Scientist: The target is a PIN domain-containing protein from Planctomycetota. Its sequence is: MIGIDSMVLVYAGLVPRKSNEKSEDIKELSLRAKLLLHMKRRDTIVLPTTAMAEVLVPVPEEQRGRVVAILSNMFFVASFDKPSAVIAADLWARHKKLPPDLQYKRRHVLKSDAMIIATAKSAGASEFYTHDRNCRALASLVMTAPSLPENDPDDMFLRGDIERGEV

The starting design, an 83-residue minibinder, is: NSSSSEEDEENRRELLEKLTKYAPDLADIFEILISRISDEDVKDVLGYAELLEEINAGDGEGSLDSFQIEMFRDALEKMARRQ

Where does it sit?

Colleague: Its third and fourth helices cover the target's loop from Gly13 to Arg17 and nearby helical residues, including Lys34, Leu37, His38, Arg66, Ile70 and Met74. All structures and binding effects here are computed, not measured. Each variant is compared with the incumbent, the best design so far.

Scientist: Does Y48W with F67W improve predicted binding?

Colleague: No, it is predicted to bind far worse. Trp48 keeps Tyr48's hydrogen bond to the target's Leu14 backbone, but Trp67 loses Phe67's contacts with target Ala12, Leu14 and Leu37. The pose shifts, suggesting that one or both larger rings fit poorly.

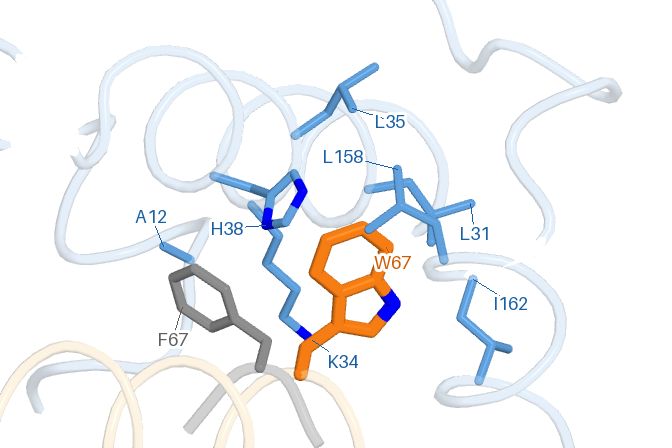
F67W near target Ala12, Lys34 and Ile162, with the old side chain gray, the new one orange and target residues blue. Each close-up shows one of several predicted models, with close polar atoms joined by dashes; the text goes by what most predictions agree on, which may be fewer bonds.

Scientist: Would S66T with F67Q make the binder stick better?

Colleague: No, predicted binding is far worse, with no reliable placement of the binder. Ser66 originally rests against target Asp161. Giving Phe67's largely hydrophobic niche a polar glutamine is the likelier problem, though the mutations aren't separated.

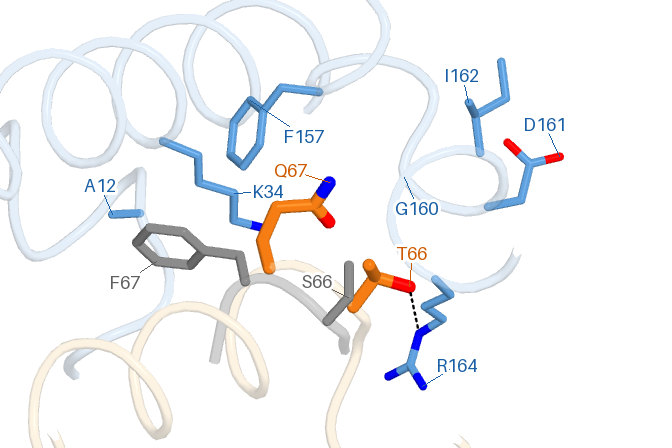
F67Q and S66T near target Ala12, Lys34 and Asp161.

Scientist: With E61S and R82K, is the binder stronger or weaker?

Colleague: Predicted stronger, so this becomes the incumbent. Lys82 hydrogen-bonds to target Asn73, which Arg82 only grazes, while Ser61 brushes target Gly165 where Glu61 has no lasting contact. The binder's Asp59 also gains a salt bridge to target Arg17, and its Tyr22 and Tyr48 reach target Arg164 and Met74 respectively. Neither mutation can take sole credit.

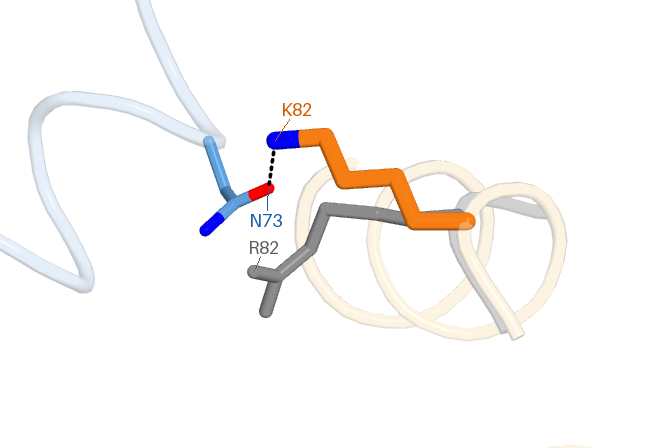
R82K beside target Asn73.

Scientist: Is L51M with K82R an improvement or a liability?

Colleague: A predicted liability. Met51 leans on target Val67 more than leucine does, and Arg82 keeps the bond to target Asn73. However, binder residues Tyr22, Met71 and Ala75 each lose some packing, so the cost may be indirect.

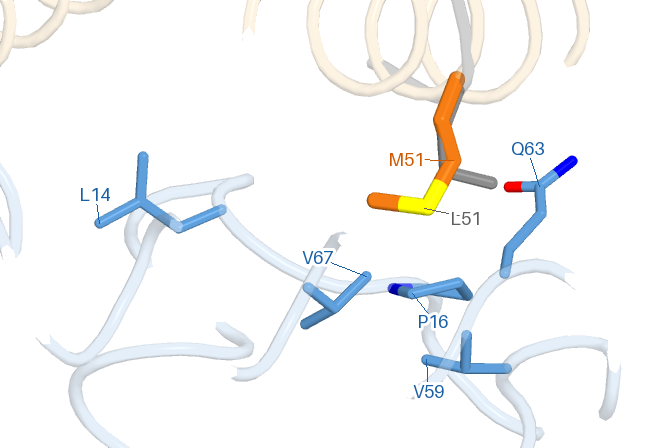
L51M among target Pro16, Gln63 and Val67.

Scientist: Tell me plainly whether F72V with A75L helps or harms.

Colleague: It helps predicted binding, and the new incumbent carries both alongside Ser61 and Lys82. Leu75 keeps alanine's contacts with target Asn73 and Met74 and extends to Ile70, while Val72 gives up a marginal contact with target Met74. The binder's Lys78 regains a hydrogen bond to that methionine's backbone, though some packing is lost elsewhere, including Tyr22's. Leucine plausibly covers the hydrophobic patch better, but it isn't tested alone.

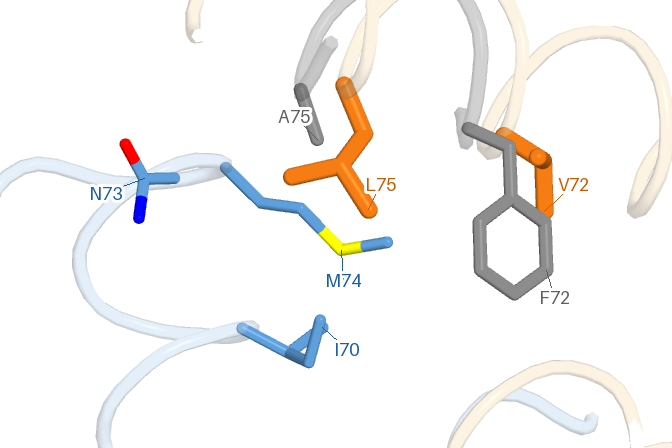
A75L and F72V by target Ile70, Asn73 and Met74.

Scientist: What would you anticipate from I69E with M79D?

Colleague: A large predicted decline, with no dependable docking. In the incumbent, Ile69 just reaches target Arg164 and Met79 lies against target Asn73. Replacing both with acids could cost packing or unsettle the binder's fourth helix.

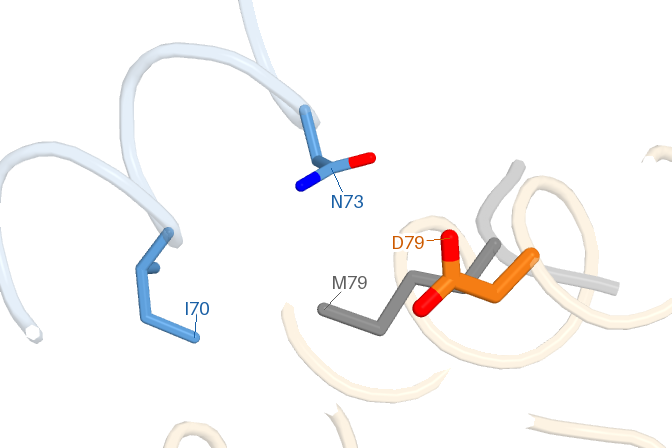
M79D near target Ile70 and Asn73, overlaid on the incumbent's pose.

Scientist: Does D59V with E70F make it bind better?

Colleague: No, predicted binding stays about the same, so the incumbent stands. Val59 gives up the salt bridge to target Arg17, and Phe70 trades a hydrogen bond to target His38 for packing against Arg41. Either those polar links matter little or the new packing compensates.

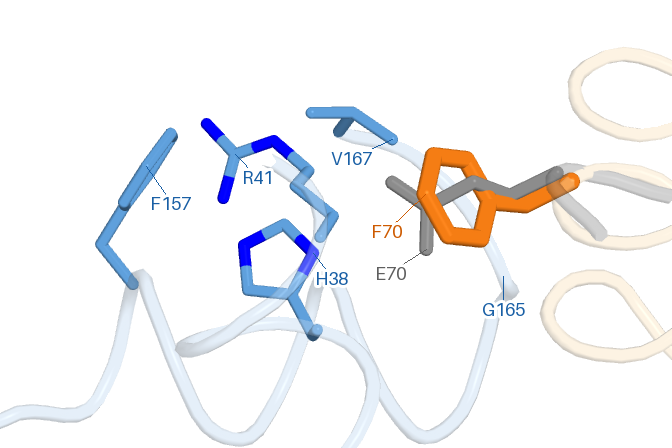
E70F near target His38, Arg41 and Phe157.

Scientist: Would D44N with I55V tighten its hold?

Colleague: No, predicted binding remains roughly where it was. Asn44 still lies against target Arg66 without the salt bridge, and the smaller Val55 keeps target Pro16 but loses Val15. The charge at 44 looks dispensable here.

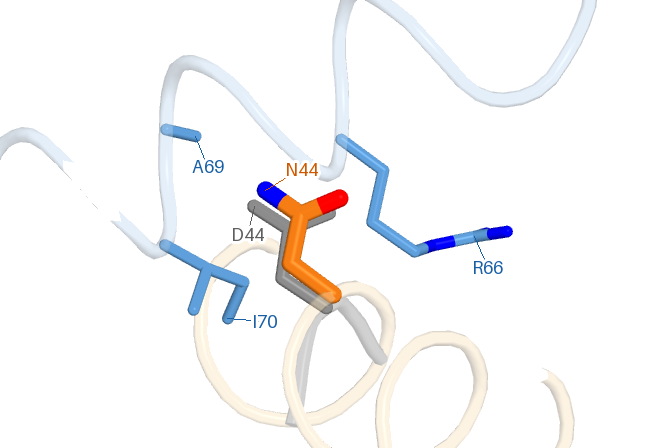
D44N beside target Arg66, Ala69 and Ile70.

Scientist: Stronger or weaker with A23K and K78E?

Colleague: Neither; the prediction is comparable. Lys23 loses alanine's faint contact with target Arg164. Glu78 cannot donate lysine's hydrogen bond to the target's Met74 backbone and settles against Asn73 instead, apparently at little cost.

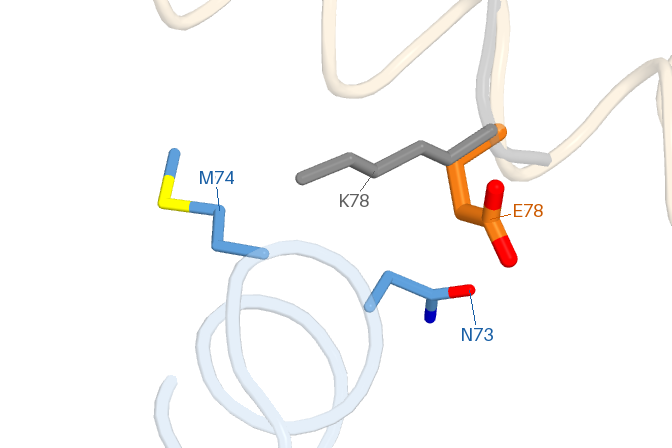
K78E beside target Asn73 and Met74.

Scientist: Is D44Q with K78E a gain or a liability?

Colleague: It is predicted to be neutral. Gln44 replaces the salt bridge to target Arg66 with hydrogen bonds, while Glu78 again drops the bond to the target's Met74 backbone. An uncharged polar residue seems adequate at 44.

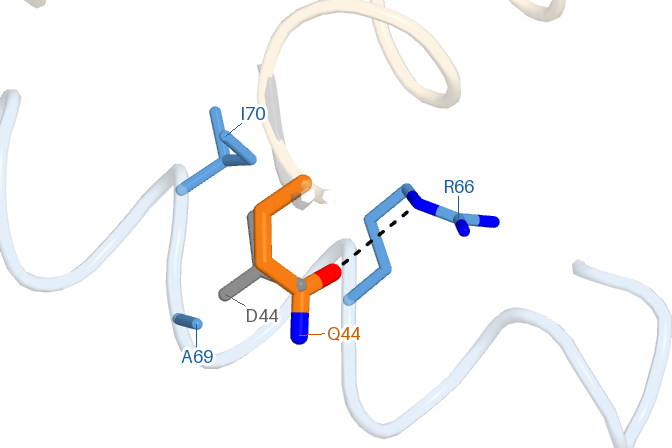
D44Q facing target Arg66, Ala69 and Ile70.

Scientist: Does L51E with D65G help or harm?

Colleague: It harms predicted binding. Glu51 abandons leucine's packing against target Pro16 and pairs with target Arg66, which loses its bridge to the binder's Asp44. Gly65 forfeits the salt bridge to target Lys34. New hydrogen bonds from the binder's Ser66 to target Asp161 apparently don't make up for these losses.

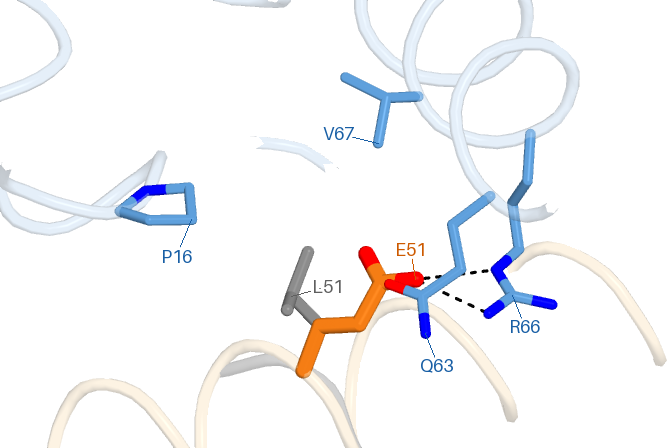
L51E among target Pro16, Gln63, Arg66 and Val67.

Scientist: What should I expect from A23L with L51Y?

Colleague: A decline in predicted binding. Leu23 makes no lasting contact, whereas Tyr51 keeps target Pro16 and adds Pro60, Gln63 and Val67. Yet the binder's Asp44 loses both its packing and its salt bridge with target Arg66. The bulky ring may nudge the third helix out of position.

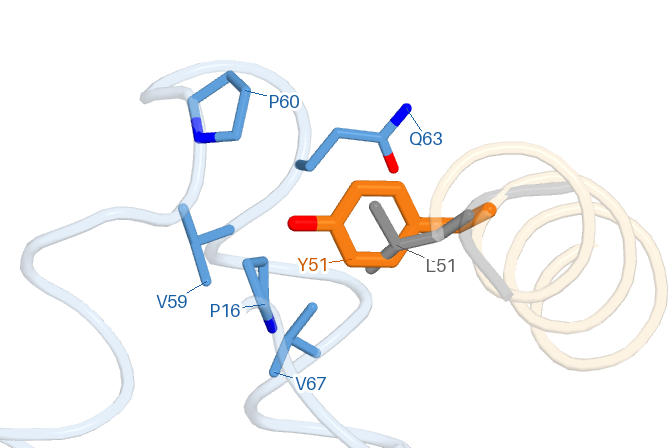
L51Y among target Pro16, Pro60, Gln63 and Val67.

Scientist: Do I69V and E70M improve binding?

Colleague: No, it is predicted to stay about level. Val69 loses a glancing contact with target Arg164, and Met70 only skims target His38, where glutamate forms a hydrogen bond. Again, that bond seems optional.

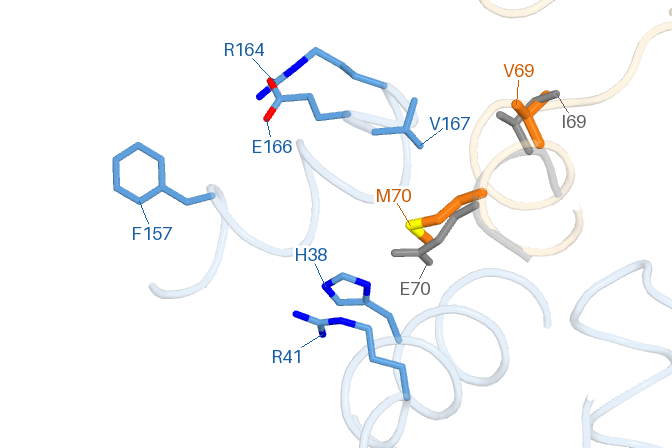
E70M and I69V near target His38, Arg41 and Arg164.

Scientist: Would it stick better with S66D and F67M?

Colleague: No, predicted binding gets worse. Where serine makes only light contacts, Asp66 sits close to target Glu163, a likely repulsion. Met67 touches target Lys34 and Leu158 but loses Ala12, Leu14 and Leu37, so a flexible hydrophobic chain doesn't reproduce the ring's fit.

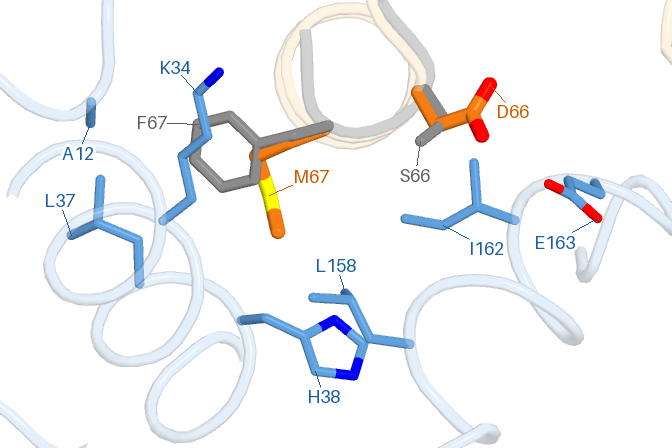
F67M and S66D near target Lys34, Leu158 and Glu163.

Scientist: Would you call L26N with E70M stronger or weaker?

Colleague: Neither, according to the prediction. Asn26 loses leucine's packing against target Arg164, while Met70 rests on target His38 and Val167 in place of the hydrogen bond. Both positions appear forgiving.

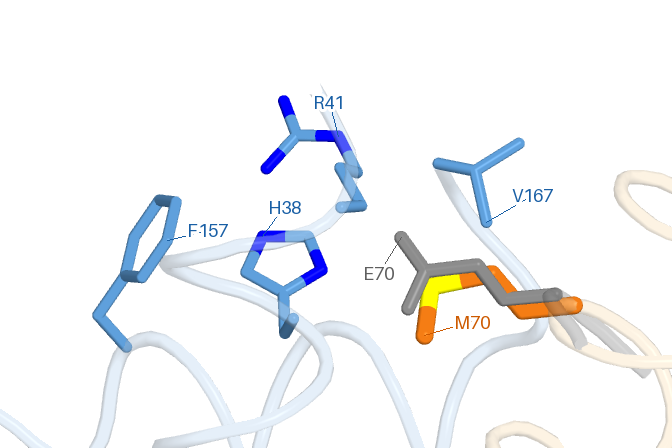
E70M near target His38, Phe157 and Val167.

Scientist: Is F67Y with D74E a benefit or a liability?

Colleague: A liability for predicted binding. Glu74, like aspartate, only grazes target Arg41. Tyr67 keeps target Lys34 but loses Ala12, Leu14 and Leu37, and the binder's Met71 slips off target Met74. The niche probably has little room for a hydroxyl, or no partner for it.

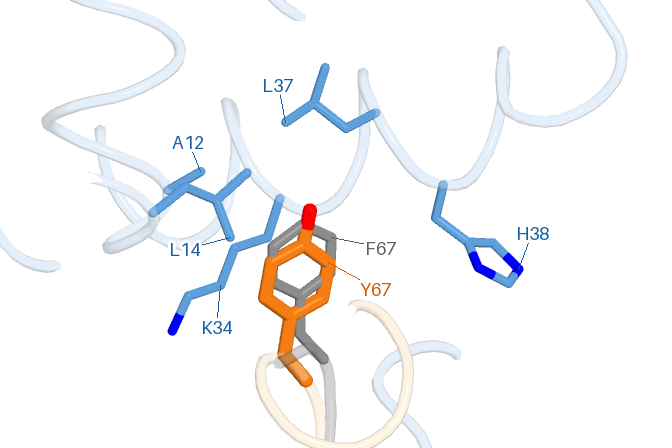
F67Y among target Ala12, Leu14, Lys34 and Leu37.

Scientist: Plainly, does Y48N with D65Q help or harm?

Colleague: It harms predicted binding severely, leaving no credible arrangement of the complex. Tyr48 bonds to the target's Leu14 backbone while covering Ile70 and Met74, a span asparagine is probably too short for. Gln65 also removes the charge that pairs with target Lys34, so both may contribute.

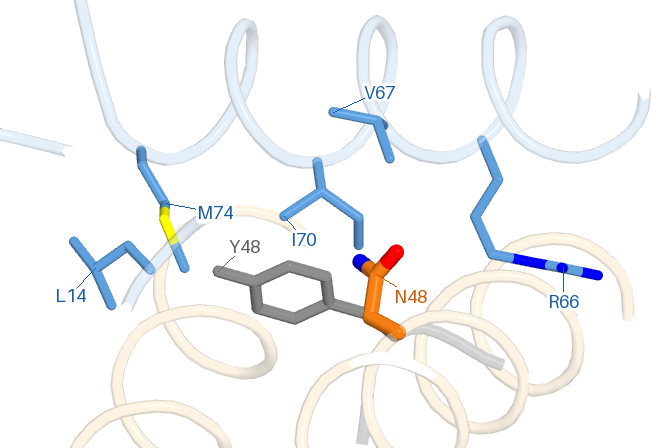
Y48N near target Leu14, Ile70 and Met74, overlaid on the incumbent's pose.

Scientist: What outcome would you expect from D44L with L52F?

Colleague: A large decline in predicted binding. Leu44 lies against target Arg66 and Ala69 without the salt bridge, and Phe52 touches target Leu14 as leucine does. The contacts don't explain a drop this large, since Asn44 and Gln44 manage without that bridge. Crowding at 52 or lost polarity at 44 is possible.

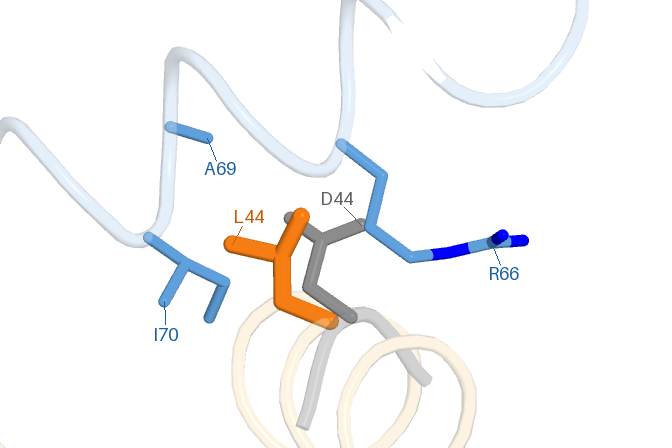
D44L beside target Arg66, Ala69 and Ile70.

Scientist: Which design comes out best overall?

Colleague: The one carrying E61S, F72V, A75L and R82K. It has a confidently modelled interface and is predicted to bind better than the start. Its sequence is: NSSSSEEDEENRRELLEKLTKYAPDLADIFEILISRISDEDVKDVLGYAELLEEINAGDGSGSLDSFQIEMVRDLLEKMARKQ

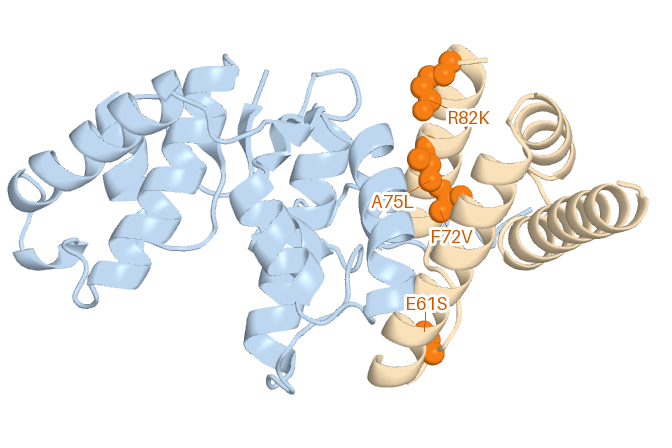
The final complex, with the target pale blue, the binder pale orange and the side chains changed from the start as orange spheres.

Scientist: So what does this target want from a binder?

Colleague: The predictions favor closely fitted hydrophobic side chains, though paired mutations make each assignment an inference. The binder's Phe67 fills the niche formed by target Ala12, Leu14, Lys34 and Leu37, and every variant replacing it fares worse. Tyr48 combines aromatic packing with a bond to the target's Leu14 backbone. Leu51, Leu52 and Met71 cover target Pro16, Leu14 and Met74, and Leu75 extends that surface to target Ile70.

Around this core, the predictions favor keeping the binder's Asp65 opposite target Lys34, Met79 and Lys82 by target Asn73, and a polar residue at 44 facing target Arg66. Binder positions 26, 59, 70 and 78 look tolerant. They argue against larger or charged residues at 51, a ring at 52, an acid at 66 near target Glu163, and acids at 69 and 79 together.